Mutations in a minibinder against marginal zone B and B1-cell-specific protein

The starting design was a 65-residue minibinder, modelled against marginal zone B and B1-cell-specific protein. All structures and outcomes here were predicted by computer, and none was measured.

Target sequence: MRFETPKMNEEEQHSQHTPKSFAMTCDFCTAIAFQMSNALRKAEDKRPSLKGKPLPESDYLDVFETVCDKSWDDYGLKTVNGVNRLSGPGLEAKDFPGMMQGGGKWPGRLAQKCGNLVGDIGEDELYEEYRETRDLFNYLCKEYTKDCVKKDKQEL

Starting design: EPRVQIISLKEWKEIRRKGNFSYFMVPIKESEIKDIQERLKDVEGYQFYIVKDEEGKWNLIIIKL

Computed backbone of the complex, before any changes:
């Protein structure tokens, strides 16, 4: 009996680490929204004396200084029903059976997009949006980037 | 020591952190472990590990050398 081994060369791996499809583009944003929301939730949970009031600025600034650097080691490529998806915490593809290809350039690509979003939006705005719904997915992925919004036909 | 080692998740995370490599993570059943170890013991050009993840599920790690 033989294992099925993915036959992706280094050029294909490099290309696959850059989100080119709608599915991968949305998966990247979803992962980033998940990790930001999770990090903010954990920071708030460490401050029960606030009784649900917002974190001080220094607390959420610390969250955003670190979340983009170290959140990505468990992510990788998984083929689900013939479509390449990002798999990992907070992503639909994690729950599908199959081989995951991890490591390589995945942490760096996710870290870069995460950092670009923090830089473009700002920590204050991100935290304020987090406070509205406790989940940054809709704001980041459907409103700001639209990475999870399909463009059907020309609207304009 | 066996060519296809069972390691802890902590050991796997350390190996992953220290290296700069791609790997494949393949779900396996506990009942398959002995057979996998026997079948892969002579396969060259790869490094193999077996690890139980945080959810208690077994995985085969495959690294091309």
């Amino acid at each position: 009996m033989r294992f099925e081994t993915p036959k992706m060369n280094e050029e294909e791996q490099h290309s696959q680490h850059t989100p080119k499809s709608f599915a991968m583009t949305c998966d990247f944003c979803t992962a980033i929204a998940f990790q930001m929301s999770n990090a903010l939730r954990k920071a708030e949970d460490k401050r029960p004396s606030l009784k649900g009031k917002p974190l001080p600025e220094s607390d959420y600034l610390d969250v955003f200084e670190t979340v983009c650097d170290k959140s990505w080691d468990d992510y990788g490529l998984k083929t689900v029903n013939g479509v390449n998806r990002l798999s990992g915490p907070g992503l639909e593809a994690k729950d599908f059976p199959g081989m995951m290809q991890g490591g390589g350039k995945w942490p760096g690509r996710l870290a870069q997009k995460c950092g670009n979003l923090v830089g473009d939006i700002g920590e204050d705005e991100l935290y304020e949006e987090y406070r509205e719904t406790r989940d940054l997915f809709n704001y980041l992925c459907k409103e700001y980037t639209k990475d999870c919004v399909k463009k059907d036909k020309q609207e304009l | 020591e066996p060519r296809v080692q069972i390691i802890s998740l902590k050991e796997w995370k350390e190996i992953r952190r220290k290296g700069n490599f791609s790997y494949f993570m393949v779900p396996i059943k506990e009942s398959e472990i002995k057979d996998i170890q026997e079948r892969l013991k002579d396969v060259e050009g790869y490094q193999f590990y077996i690890v139980k993840d945080e959810e208690g599920k077994w995985n085969l790690i495959i690294i091309k050398l």

The binder laid its second strand along target residues 98 to 104. Binder Met25, Tyr23 and the nearby loop residue Phe21 made backbone hydrogen bonds with target Met100, Gly102 and Gly104, respectively, while binder Phe24, Val26 and Pro27 packed along the same stretch. Binder Arg16 reached target Asp73 and Asp74, and binder Glu55 paired with target Lys94. Near the target's N-terminus, its Phe3 rested against binder Ile36, Leu40 and Leu60.

1. Mutation Leu40→Phe, predicted affinity: about level with the starting design. Leu40, in the binder's second helix, had packed against target Phe3, whereas the phenylalanine made no steady contact with the target. No aromatic pairing appeared, and the leucine's contact seemed dispensable, perhaps because other binder residues also lay against Phe3. Leucine was kept.

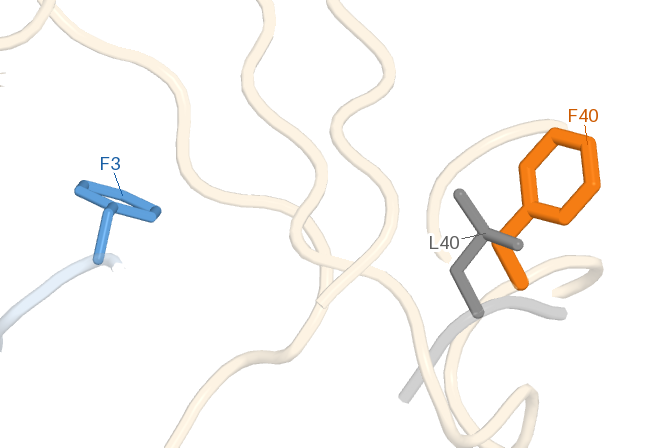
Leu40→Phe beside target Phe3, with the old side chain in gray, the new one in orange and target residues in blue. Throughout, dashed lines are the polar contacts of just the one model drawn; the discussion ignores those that don't recur across predictions.

2. With Arg16→Asp/Phe24→Lys, predicted binding suffered badly, and the variant could not be placed on the target with confidence. Arg16, in the first helix, had formed a salt bridge with target Asp74 and had both packed against target Asp73 and hydrogen-bonded to its backbone. Phe24, in the second strand, had packed against target Pro6, Met99 and Gln101. Aspartate would bring like charges together, and lysine would put a charge on a largely nonpolar patch. Either could have done the damage, and neither was kept.

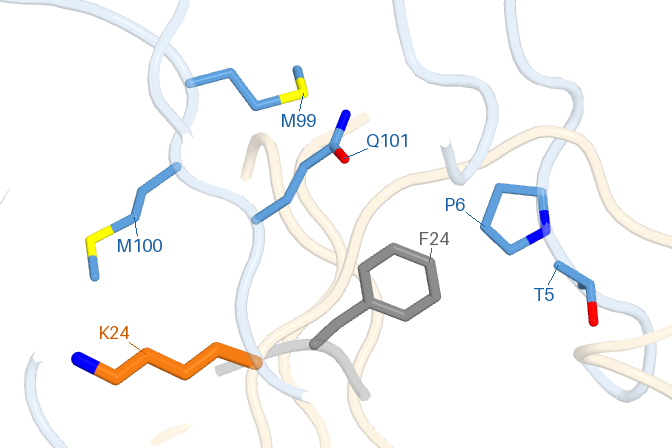
Phe24→Lys with target Thr5, Pro6, Met99, Met100 and Gln101.

3. After Glu55→Gln, the binder was predicted to bind much as before. This loop glutamate had formed a salt bridge with target Lys94, which the neutral glutamine only grazed. Elsewhere, binder Ile62 gained a contact with target Phe3. The bridge may have been worth little, as is common for charge pairs open to water, or the new packing may have offset its loss. The starting design remained the best design so far.

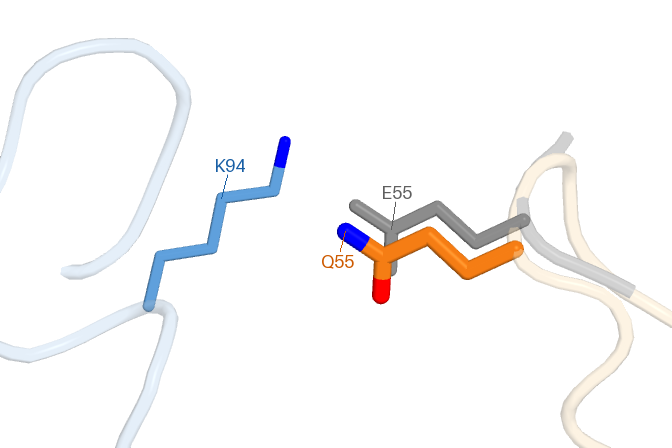
Glu55→Gln with target Lys94.

4. After Arg16→Met, the predicted affinity for the target was far lower, and no reliable binding arrangement emerged. Methionine is long and flexible like arginine, but it has no charge to pair with target Asp74 and no side-chain donor for the backbone of target Asp73. Length alone was apparently insufficient at this acidic patch. The mutation was dropped.

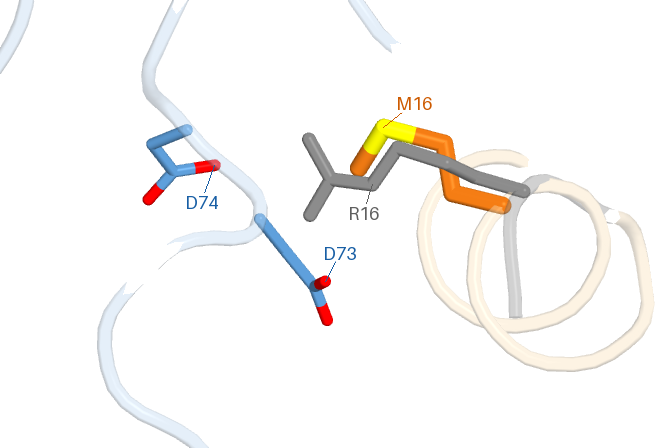
Arg16→Met near target Asp73 and Asp74, with the variant laid onto the earlier design's pose.

5. The Gly45→Glu variant was predicted to bind the target more avidly than the starting design. Neither residue at this binder loop position made a steady contact with the target, so the contacts did not explain the gain. Replacing glycine can restrain a loop, though that remained conjecture. Glu45 was carried forward in the new best design so far.

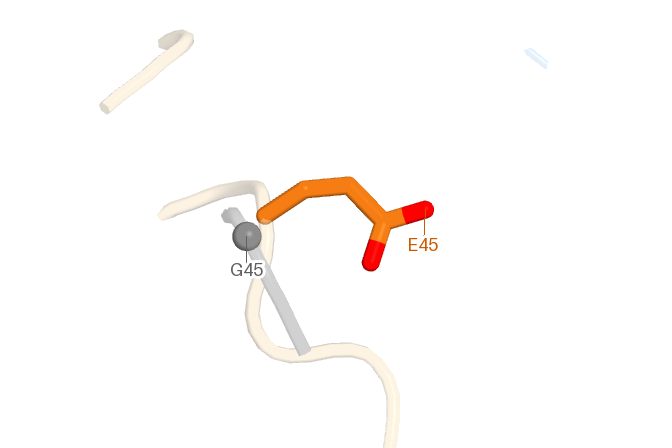
Gly45→Glu, with no target residue close enough to be drawn.

6. In the Met25→Gln variant, the modelled association with the target was weaker than in the best design so far. Both residues, in the second strand, made the backbone hydrogen bond with target Met100 and packed against it. A polar amide may be a poorer neighbour for a methionine side chain in this setting, but the unchanged contacts offered no clear explanation. Methionine stayed for the next variant.

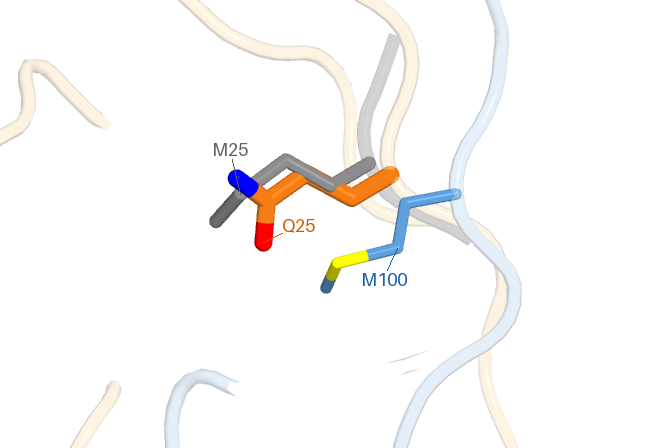
Met25→Gln with target Met100.

7. Mutation Leu9→Ile, predicted affinity: essentially flat. Position 9 lay in the binder's first helix and had no steady target contact with either side chain. An exchange of similar hydrophobic residues outside the interface would be expected to matter little. Leucine was retained.

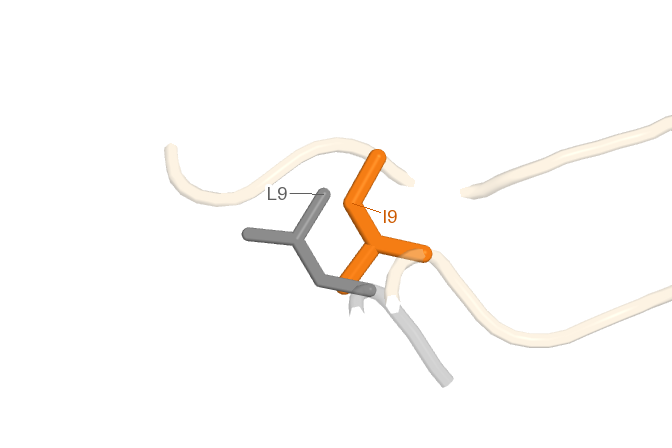
Leu9→Ile, with no target residue near enough to be shown.

8. With Tyr23→Gln, predicted binding fell sharply. In the best design so far, this second-strand tyrosine packed against target Met100, Gly102 and Gly103. Glutamine preserved the backbone hydrogen bond and the packing with Gly102 but lost the other two neighbours. Glycines leave the backbone exposed, and a broad, flat ring probably covered that surface better than a narrow, flexible side chain. Tyrosine stayed.

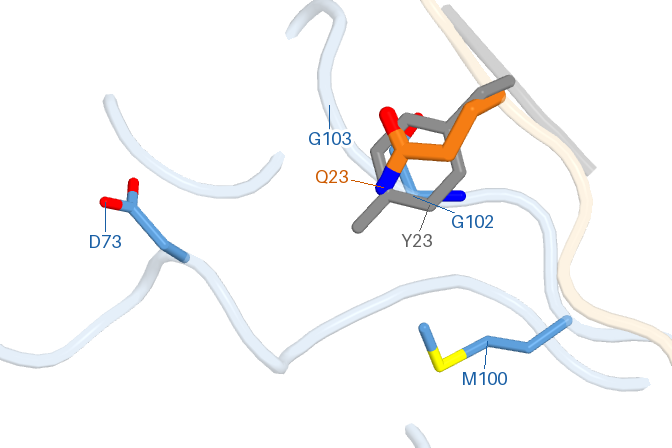
Tyr23→Gln with target Asp73, Met100, Gly102 and Gly103.

9. After Ile28→Asp, the binder was expected to bind far more loosely, and its position on the target became uncertain. Ile28, in the loop after the second strand, had made no steady target contact, so no lost contact accounted for the result. The isoleucine may have supported the binder's own fold, with a carboxylate disturbing the presentation of the adjoining strand. The mutation was discarded.

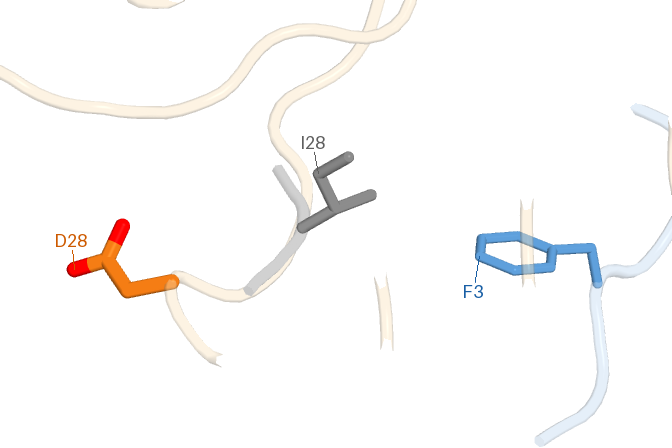
Ile28→Asp near target Phe3, with the variant laid onto the earlier design's pose.

10. After Tyr23→Ser, the computed affinity was much lower, with no dependable placement of the binder. Serine has a hydroxyl group but none of the ring that had covered target Met100, Gly102 and Gly103. Together with the glutamine result, this suggested that the position needed tyrosine's size and shape as well as its backbone bond. Tyrosine was again kept.

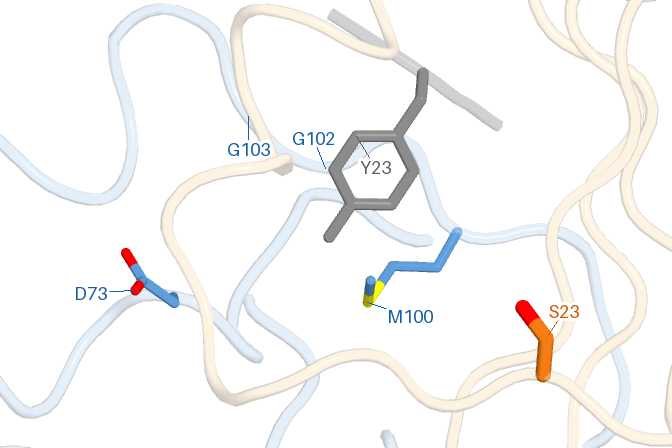
Tyr23→Ser near target Asp73, Met100, Gly102 and Gly103, with the variant laid onto the earlier design's pose.

11. The Glu55→Asp variant was predicted to bind about as well as the best design so far. The shorter acid still formed the salt bridge with target Lys94. Since glutamine had also been tolerated, neither the exact length nor the charge at this loop position appeared critical. Glutamate remained.

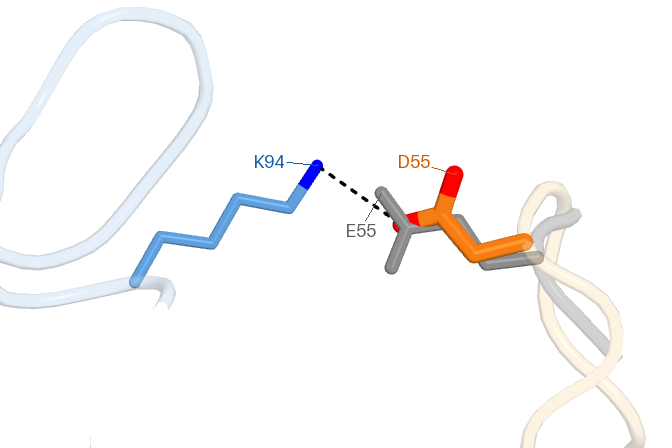
Glu55→Asp with target Lys94.

12. In the Met25→Gln/Pro27→Glu variant, the modelled association was stronger than in the best design so far. Gln25 kept the backbone bond and packing with target Met100. Pro27, in the same strand, had packed against target Gly98, while Glu27 made no steady target contact. Gln25 alone had been unfavourable on the same background, which pointed to Glu27 as the source of the gain, at least alongside Gln25. The contacts did not show why, although removing proline frees a backbone NH and may have let the strand relax. Both mutations were carried forward.

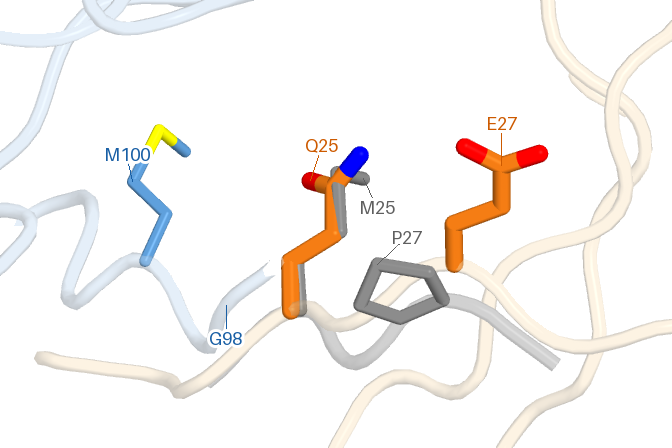
Met25→Gln/Pro27→Glu with target Gly98 and Met100.

13. Mutations Glu32→Asp/Leu60→Arg, predicted affinity: steeply down. In the second helix, Glu32 had made no steady target contact, and Asp32 only brushed target Met1. In the fourth strand, Leu60 had packed against target Phe3, whereas Arg60 formed a salt bridge with target Asp74. Binder Ile62 also lost its contact with Phe3, and target Lys94 switched partners from binder Glu55 to Glu27. The new charge pairs plausibly failed to make up for the lost hydrophobic packing, but the two mutations were not tested separately. Neither was kept.

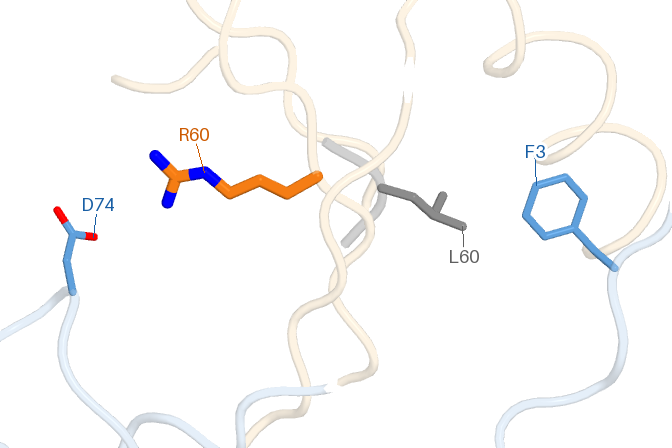
Leu60→Arg with target Phe3 and Asp74.

14. With Val43→Asp, predicted binding improved. This position lay in the same binder loop as Glu45, and neither valine nor aspartate touched the target steadily. Aspartate often suits loops and may have favoured a useful local shape, but the contacts left the gain unexplained. Asp43 joined the best design so far.

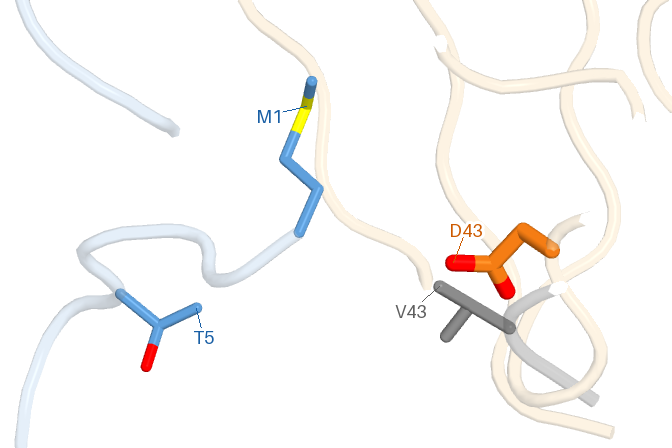
Val43→Asp with target Met1 and Thr5.

15. After Arg16→Asn/Tyr23→His, the binder was predicted to bind much more loosely. Asn16 made only a glancing contact with target Asp73, losing the arginine's hydrogen bond and its salt bridge with target Asp74. By this stage Tyr23 also hydrogen-bonded to the backbone of Asp73. His23 lost that bond and the packing on target Gly103, keeping only the contacts with target Gly102. Both replacements were probably too short to reach their former partners, though their shares of the loss could not be separated. Both were rejected.

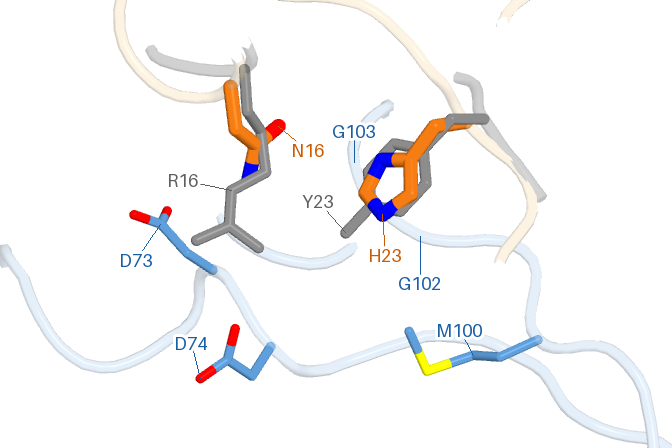
Arg16→Asn/Tyr23→His with target Asp73, Asp74, Met100, Gly102 and Gly103.

16. After Arg16→Ala, the predicted affinity was far lower. Alanine made no steady target contact, and the binder shifted, so that its Lys13 formed a salt bridge with target Asp74 and its Val26 packed against target Phe3. These contacts did not rescue the variant. A positive charge from elsewhere on the binder seemed a poor substitute for arginine's combination of charge, hydrogen bonding and packing. Arg16 stayed.

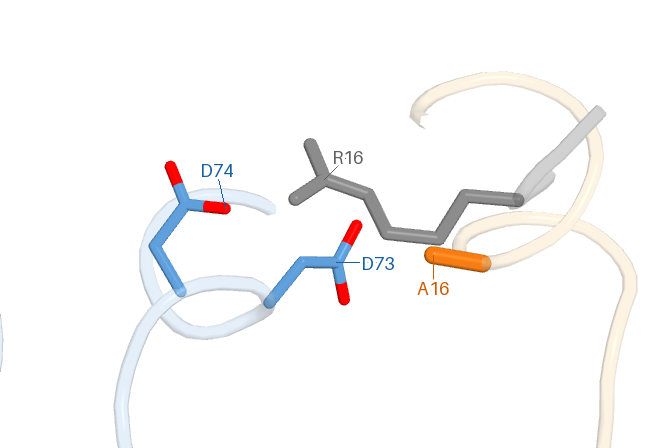
Arg16→Ala with target Asp73 and Asp74.

17. The Phe24→Gln/Val26→Thr variant was predicted to bind far less avidly than the best design so far, and no trustworthy complex was obtained. Phe24 had packed against target Thr5, Pro6, Met99 and Gln101, and Val26 against target Met99. Both mutations added polar groups to the same face of the second strand, probably spoiling its hydrophobic fit around Met99. Neither could be blamed individually, and neither was carried forward.

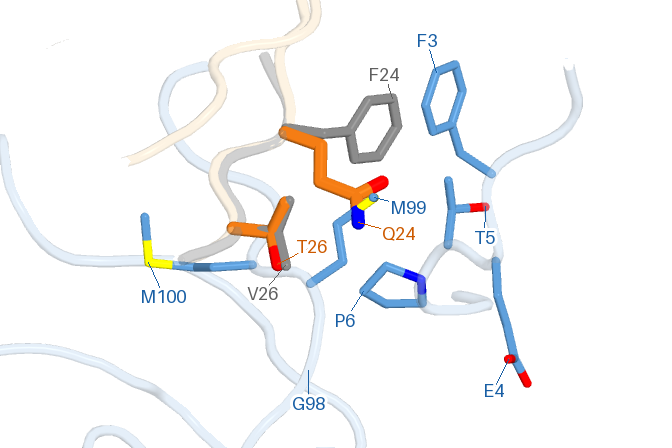
Phe24→Gln/Val26→Thr near target Phe3, Glu4, Thr5, Pro6, Gly98, Met99 and Met100, with the variant laid onto the earlier design's pose.

The best design overall was variant 14, carrying Met25→Gln/Pro27→Glu/Val43→Asp/Gly45→Glu.

Final design: EPRVQIISLKEWKEIRRKGNFSYFQVEIKESEIKDIQERLKDDEEYQFYIVKDEEGKWNLIIIKL

It was predicted to bind far better than the starting design, with a confidently modelled interface that retained the strand pairing and the Arg16 contacts. Target Phe3 now lay against binder Tyr46, Phe48 and Ile62, and target Met1 against binder Arg39 and Leu40. Binder Glu45 formed a salt bridge with target Arg2, a contact not seen when that mutation was introduced.

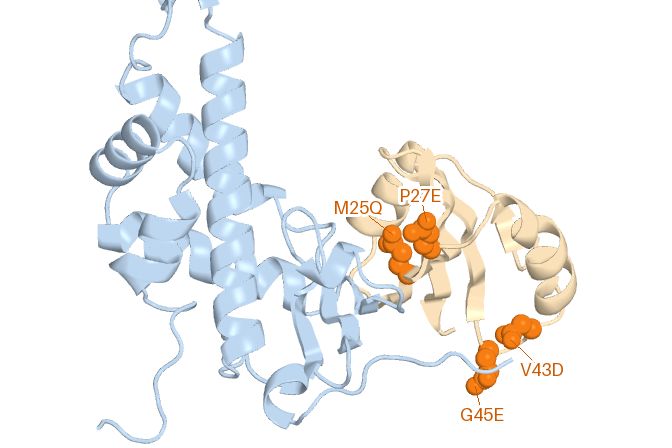
The whole final complex, with the target in pale blue, the binder in pale orange and the side chains that differ from the start as orange spheres.

For this target, the predictions favoured a binder strand paired with the backbone of target Met100 to Gly104, supported by arginine at binder position 16 for target Asp73 and Asp74 and tyrosine at 23 over target Gly102 and Gly103. They also favoured nonpolar side chains at binder positions 24 and 26 against target Met99, and hydrophobic packing around target Phe3, although that evidence came from paired mutations and the Leu40 contact alone was expendable. Acidic residues suited binder positions 43 and 45, as did glutamate at 27 together with glutamine at 25, while position 55 tolerated either acid or glutamine. The changes to avoid, on these predictions, were shorter or uncharged replacements for Arg16, smaller side chains for Tyr23, glutamine at 25 with Pro27 still in place, aspartate at 28, and trading hydrophobic contacts for new salt bridges.